# Replacements in an antibody Fv against the advillin HP domain

Target, the HP domain of rat (Rattus norvegicus) advillin: ESGPKYYPVEVLLKSQDQELPEDVDPTKKENYLSERDFVSVFGITRGQFVSLPGWKQLQLKKEAGLF

Starting Fv, with heavy (HC) and light (LC) chains each numbered sequentially: VH: EVQLVESGGGLVQPGGSLRLSCAASGFTLDNSLMNWVRQAPGKGLEWVGEIFIVRKRSTTHYAESVKGRFTISRDDSKNSLYLQMNSLKTEDTAVYYCAREDLRDPDVDNDELYKFPWGQGTTVTVSS VL: DIVMTQTPLSLSVTPGQPASISCKSSQSLVNSNGILHLNWVLQKPGQSPQRLIYEVSKRDSGVPDRFSGSGSGTDFTLKISRVEAEDVGVYYCMQSASPITFGQGTKLEIK

Modelled complex:
């Protein structure tokens, strides 16, 4: 099985860390969001997000519960 | 076309207060990175603070020289930002600009859409 | 705070000649995302500031190709290959990898 694997937002939430799938890197939970869910969660596209300074990326992840 | 217009500058005594406005047109404030920058007479540019707006949430950060005295807020009904300046000092005398930093997406943006507009500025003079 | 230091602070150039402005940051501007948030801003006499260069070397729309930026890490350069009268003003480097800070400015004059 190749290609990216996406999870629903509720699986990735910070309060759910102890229940994360084994294949999820908890430091990069945003990589497991579909493009639709990414925009729904962050309010901006993945391209815009990766173009932000790291400290703003972290801020958005913390606000979304995905840090 | 994105435009930013500052207003509300004037003469105020030390210790006084003043509220500046930044009226935005051509975009809505949701999902915006906005900055206040000032320039004292004959001096360079100095960052004052930012507001990073994502949906209905926003976060602010301030330069140490103004922290605790200045507050940035938004008014979505007027598509405007405010800079509330309290406990003003003579060193706060400056032209105040607001500026918007567009969020770049290299996968979908073209160069003409990625801009960093500045307003024309509004002058604050703090003098007894 | 990341301190941005520009040299020279003043530059007098004969029209048609090149000009070069250096900017050094007190910390590396390299982020984990690989993007360097180093910008160049010009303020012409009596005008508001305008961005010329973003991400070290990318020109904003409408900026002539005689302006070029380069650099990495802590050392950055703005070059004007052939200075024209309309280029007069004060040039600032500006980092946005952390809360924004500006260099002191470099005043460009025509002699």

All structures and binding changes here are predictions of each variant's interface, not measurements.

## HC R104→Q + LC S98→V

How does the starting design respond to these replacements in CDR-H3 and CDR-L3?

Result: The mutant ranks lower, so the start remains the working design. Originally, the HC R104 backbone hydrogen-bonds to target S51, and LC S98 grazes target W55. The mutant cannot be placed reliably on the target, so contacts do not reveal which replacement hurts.

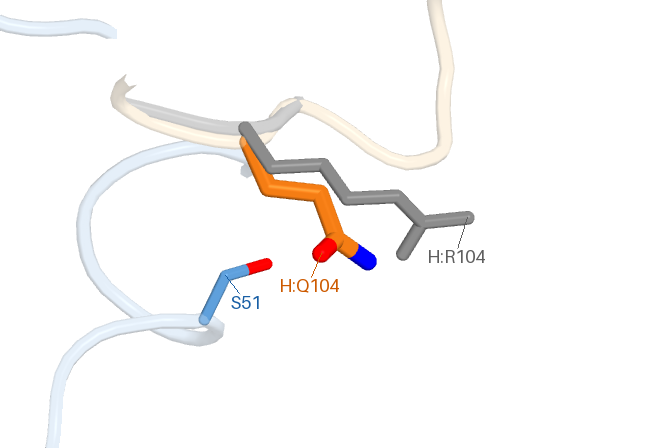
HC R104→Q beside target S51, with the old side chain gray, the new one orange and the target blue. Throughout, dashed lines are the polar contacts of just the one model drawn; only those that persist from model to model count as bonds in the text.

## HC D105→Y + LC S96→V

What happens when two small polar side chains become tyrosine and valine?

Result: Computed binding goes down sharply, and both are dropped. HC D105 hydrogen-bonds to target T45 and lies against G47 and Q48, whereas LC S96 only skims target P53 and W55. Tyrosine may be too bulky for the aspartate's place, but the mutant's position is uncertain and neither replacement is tested alone.

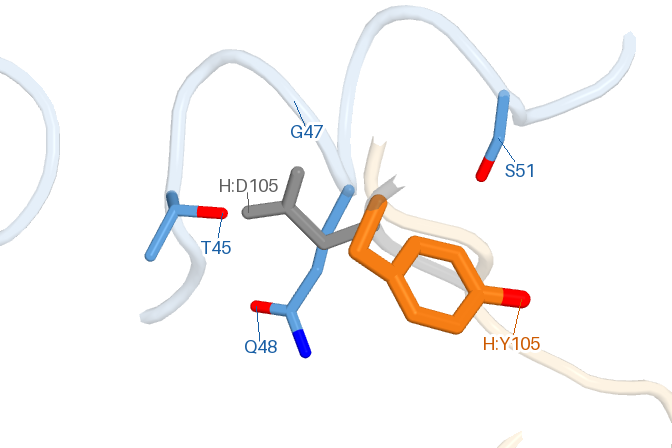
HC D105→Y with target T45, G47, Q48 and S51.

## LC I35→Q

How does an amide compare with a hydrophobic side chain in CDR-L1?

Result: The rank is about the same, and isoleucine stays. Glutamine keeps the contact with target S51 and adds a hydrogen bond to it. Losses elsewhere, including LC H37 against target P53, may offset that bond.

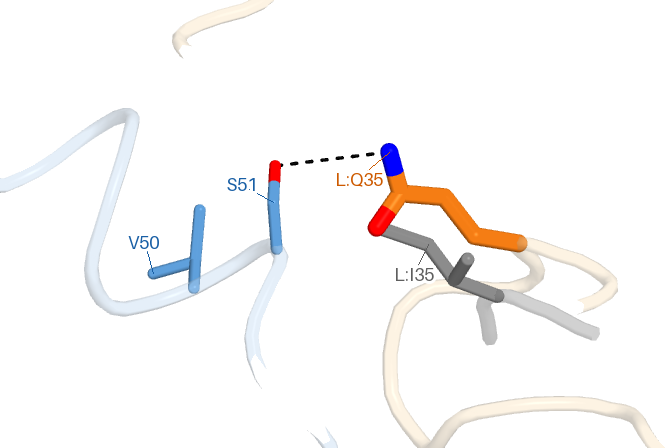
LC I35→Q with target V50 and S51.

## HC V54→I

What does one extra carbon do at this CDR-H2 position?

Result: This mutant ranks higher and becomes the working design. Valine touches target G43 and L60, while isoleucine here touches only G43. The gain belongs to this replacement, although the contacts do not explain it; a snugger fit against the glycine is one possibility.

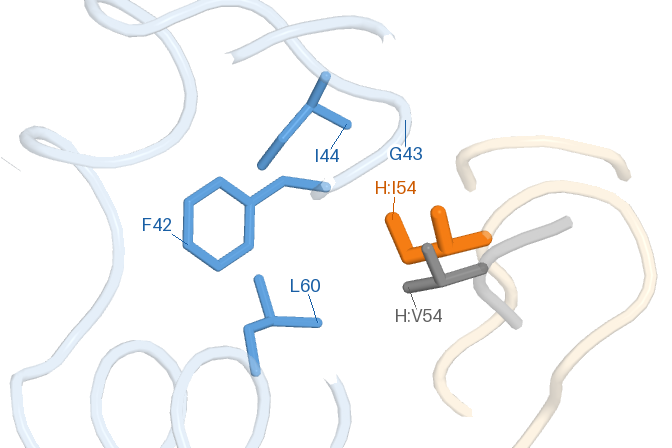
HC V54→I with target F42, G43, I44 and L60.

## HC F52→M + HC D102→P

How does a flexible methionine in CDR-H2 fare alongside a proline in CDR-H3?

Result: Computed binding holds about level, so the pair is set aside. HC F52 spans target L52, K56 and L60, but methionine meets only L60. HC I54 picks up target I44 and L60, perhaps compensating. HC position 102 has no lasting contact in either form.

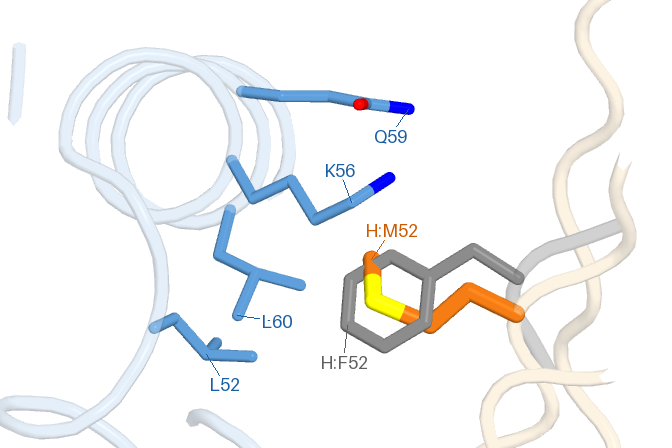
HC F52→M with target L52, K56, Q59 and L60.

## HC F52→M + LC S98→Q

What if that methionine comes with a glutamine in CDR-L3?

Result: The pair ranks slightly higher and is carried forward. Again methionine meets only target L60, and HC I54 gains target I44 and L60. LC Q98 merely brushes target W55, as serine does. The methionine's partner replacement seems to matter, but the contacts do not show why.

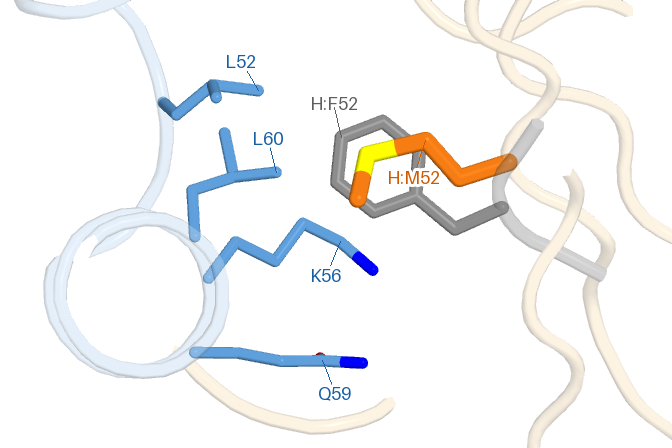
HC F52→M beside target L52, K56, Q59 and L60.

## HC S58→R + HC N110→D + LC N33→Y

What follows from two new HC charges and an aromatic ring in CDR-L1?

Result: The rank hardly moves, and none is kept. LC N33 touches target V50 and hydrogen-bonds to Q57; tyrosine rests on both and hydrogen-bonds to target E30 and N31. Neither HC position engages the target steadily. In this combination, a wider reach brings no predicted advantage.

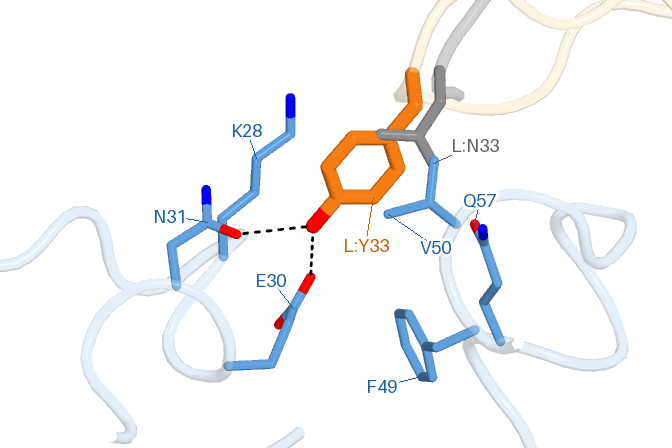
LC N33→Y with target K28, E30, N31, F49, V50 and Q57.

## HC D107→N + LC I35→V + LC P99→L

How does removing a CDR-H3 charge combine with reshaping two nonpolar LC residues?

Result: Computed binding goes up slightly, and all three join the working design. LC L99 takes over proline's contact with target W55. LC position 35 gives up target S51 for a faint touch on V50, and HC position 107 has no steady partner either way. Leucine may suit the broad tryptophan ring, but its contribution is not isolated.

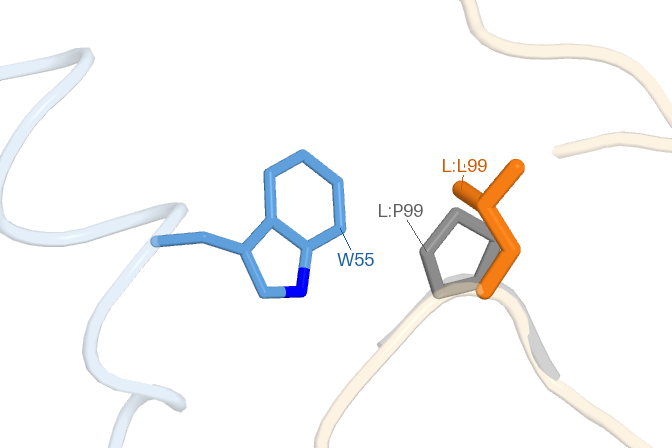
LC P99→L with target W55.

## HC D111→P + LC L99→P + LC I100→R

What happens when LC proline 99 returns with a neighboring arginine and a CDR-H3 proline?

Result: The mutant ranks lower and is discarded. LC position 99 still lies against target W55, and the other two positions make no stable contact before or after. Elsewhere, HC I54 loses target L60, and HC N31 loses its hydrogen bond to target G43. Altered loop shape or the added charge could be acting indirectly.

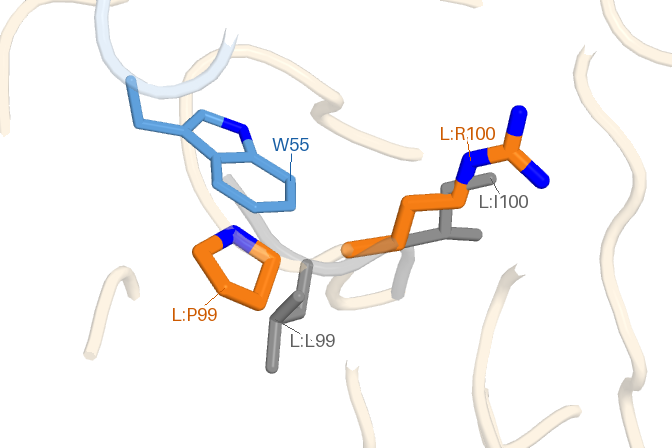
LC L99→P + LC I100→R with target W55.

## HC I54→Y + LC N33→Y

How do tyrosines in both CDR-H2 and CDR-L1 fare?

Result: There is a large fall in computed binding, and the working design stands. HC I54 sits against target G43, I44 and L60; tyrosine keeps L60 but leaves the two loop residues and hydrogen-bonds to target E63. LC Y33 repeats the contacts it makes in the earlier, neutral mutant, which points to HC Y54 as the likelier cause.

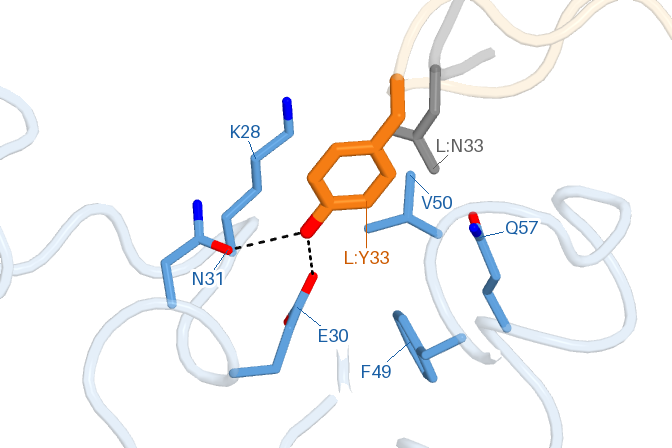
LC N33→Y beside target K28, E30, N31, F49, V50 and Q57.

## HC I54→H + HC R55→Q

What do histidine and glutamine do side by side in CDR-H2?

Result: They rank far lower and are not retained. Histidine hydrogen-bonds to the target F42 backbone and keeps G43 and L60, but loses I44. Glutamine still touches target G43 but lacks arginine's bond to the S40 backbone. A polar ring may fit this largely nonpolar patch poorly, though either replacement could contribute.

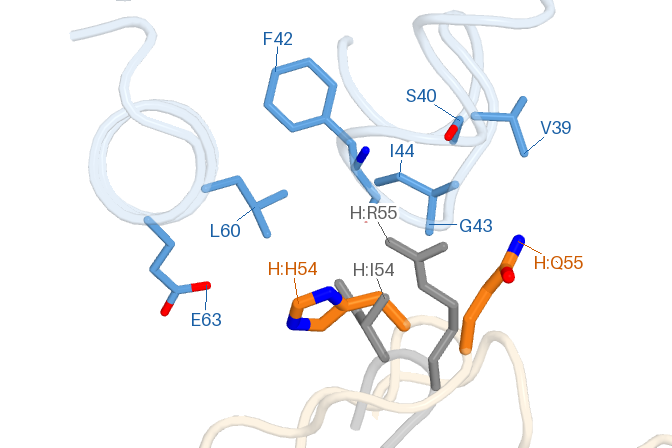
HC I54→H + HC R55→Q with target V39, S40, F42, G43, I44, L60 and E63.

## HC I54→Y + LC S32→N

What if HC tyrosine 54 is paired with an asparagine in CDR-L1?

Result: Computed binding drops steeply, so neither stays. Tyrosine touches target G43 and L60 and bonds to E63, but lacks isoleucine's contact with I44. LC position 32 only skirts the target in either form. All three mutants with a ring at HC position 54 lose its contact with target I44, suggesting that aliphatic fit matters more here than an added hydrogen bond.

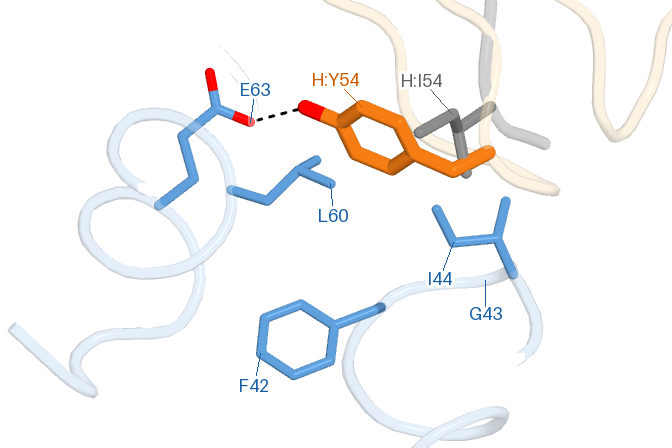
HC I54→Y with target F42, G43, I44, L60 and E63.

## HC L33→Q + LC H37→L

What comes of making CDR-H1 more polar and CDR-L1 less so?

Result: The mutant roughly ties with the working design, which is retained. HC Q33 turns leucine's glancing contact with target K56 into a hydrogen bond, and LC L37 rests on target P53 as histidine does. HC N31 loses its bond to the target G43 backbone, so gains and losses may cancel.

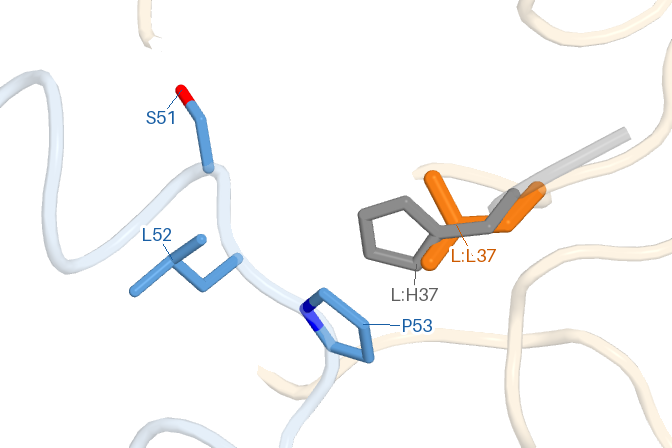
LC H37→L with target S51, L52 and P53.

## HC L33→V + HC D102→P

How does a shorter CDR-H1 side chain work with the CDR-H3 proline?

Result: Computed binding edges up, and both enter the working design. Like leucine, valine scarcely reaches target K56, and HC position 102 still has no steady contact. Neighboring HC L103 shifts from target L52 to Q48. Proline might stabilize the loop's shape, but it brings no gain in its earlier pairing, so the credit stays with the pair.

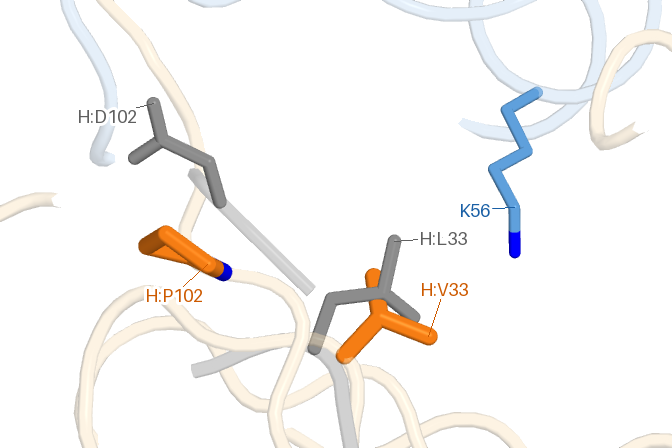
HC L33→V + HC D102→P with target K56.

## HC M52→F + LC K58→R + LC L99→P

What happens when two starting residues return along with an arginine in CDR-L2?

Result: The rank is essentially unchanged, and none is adopted. Phenylalanine adds target L52 and K56 to methionine's L60 contact. Proline stays against target W55, though the LC A97 backbone loses its bond to that tryptophan. LC position 58 has no stable contact either way. Both earlier residues appear tolerable in this combination.

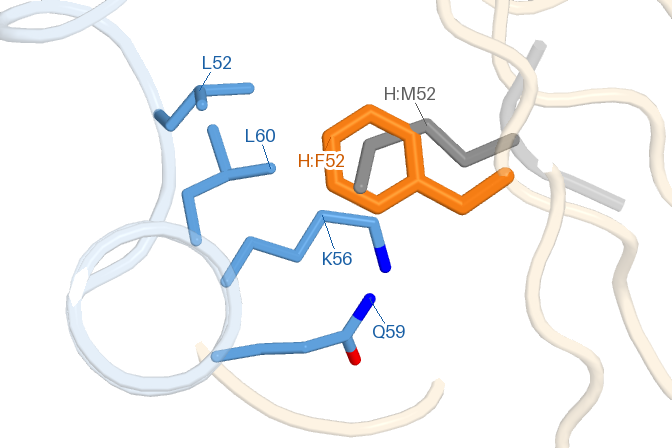
HC M52→F with target L52, K56, Q59 and L60.

## HC K56→E

What does reversing a charge in CDR-H2 do?

Result: Computed binding stays about where it is, and lysine remains. Neither side chain holds a contact with the target, which probably explains the tolerance. Adjacent HC R55 gains a hydrogen bond to the target S40 backbone without lifting the rank.

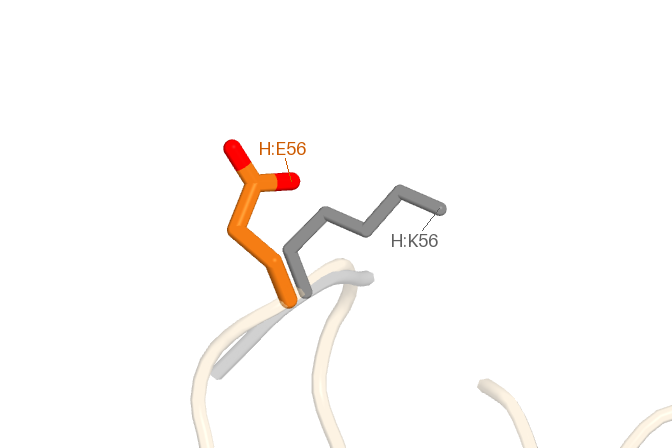
HC K56→E, with no target residue near enough to be drawn.

## HC R55→T + HC D105→T + LC N33→L

How do two threonines in place of charged residues fare with a CDR-L1 leucine?

Result: This combination ranks far lower and is rejected. HC T105 keeps target G47 but loses aspartate's Q48 contact and T45 hydrogen bond. HC T55 bonds to the target G43 backbone instead of resting against that residue. LC L33 trades a bond to the target V50 backbone for contacts with G54 and Q57. Both mutants lacking HC D105 fall a long way, which suggests it matters, although neither isolates it.

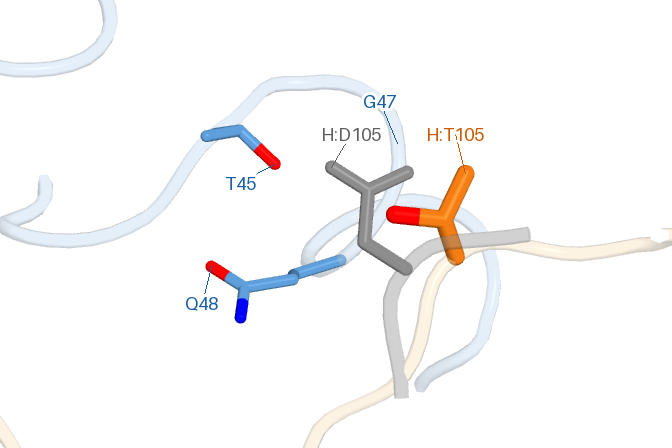
HC D105→T with target T45, G47 and Q48.

## HC R55→K + LC Q98→K

What is the effect of placing lysine in both CDR-H2 and CDR-L3?

Result: Little changes in computed binding, and the working design is kept. HC K55 lies against target G43 as arginine does, and LC position 98 remains at the fringe of target W55. Either long, positive side chain seems acceptable at HC position 55.

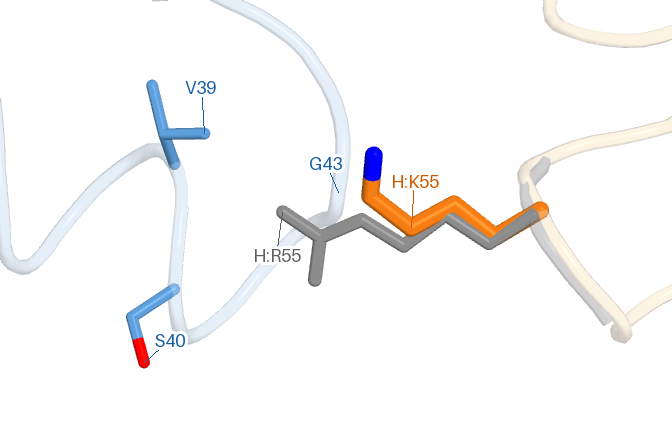
HC R55→K with target V39, S40 and G43.

## The overall design

The top-ranked design carries HC L33→V + HC F52→M + HC V54→I + HC D102→P + HC D107→N + LC I35→V + LC S98→Q + LC P99→L. It ranks far higher than the start, and its interface is predicted with moderate confidence.

Its sequence: VH: EVQLVESGGGLVQPGGSLRLSCAASGFTLDNSVMNWVRQAPGKGLEWVGEIMIIRKRSTTHYAESVKGRFTISRDDSKNSLYLQMNSLKTEDTAVYYCAREPLRDPNVDNDELYKFPWGQGTTVTVSS VL: DIVMTQTPLSLSVTPGQPASISCKSSQSLVNSNGVLHLNWVLQKPGQSPQRLIYEVSKRDSGVPDRFSGSGSGTDFTLKISRVEAEDVGVYYCMQSAQLITFGQGTKLEIK

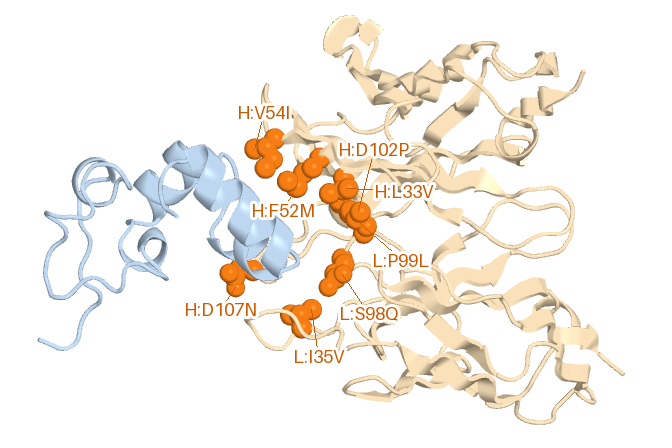
The whole complex, with the target pale blue, the binder pale orange and side chains that differ from the start as orange spheres.

## What this target wants from a binder

The predictions favor a branched aliphatic side chain at HC position 54, facing target G43, I44 and L60. Isoleucine there is the only replacement shown to help by itself. Nearby, methionine or phenylalanine at HC position 52 can cover target L60, and arginine or lysine at HC position 55 lies along target G43.

In CDR-H3, they favor keeping the short, polar HC D105 against target T45, G47 and Q48, with HC L103 and P106 making contact on either side.

Target W55 is held by HC H61, a hydrogen bond from the LC A97 backbone, and a nonpolar residue, leucine or proline, at LC position 99. HC E50 forms a salt bridge with target K56. HC E50, HC H61 and LC A97 are never varied, so their value is inferred from the modelled structure alone. CDR-L1, along target V50 to P53, appears more tolerant of change.

The predictions argue against rings at HC position 54 and against losing HC D105. More tentatively, they disfavor the combinations containing HC R104→Q or LC I100→R. An added hydrogen bond is not enough reason to keep a replacement, since several mutants gain one and rank the same or far lower.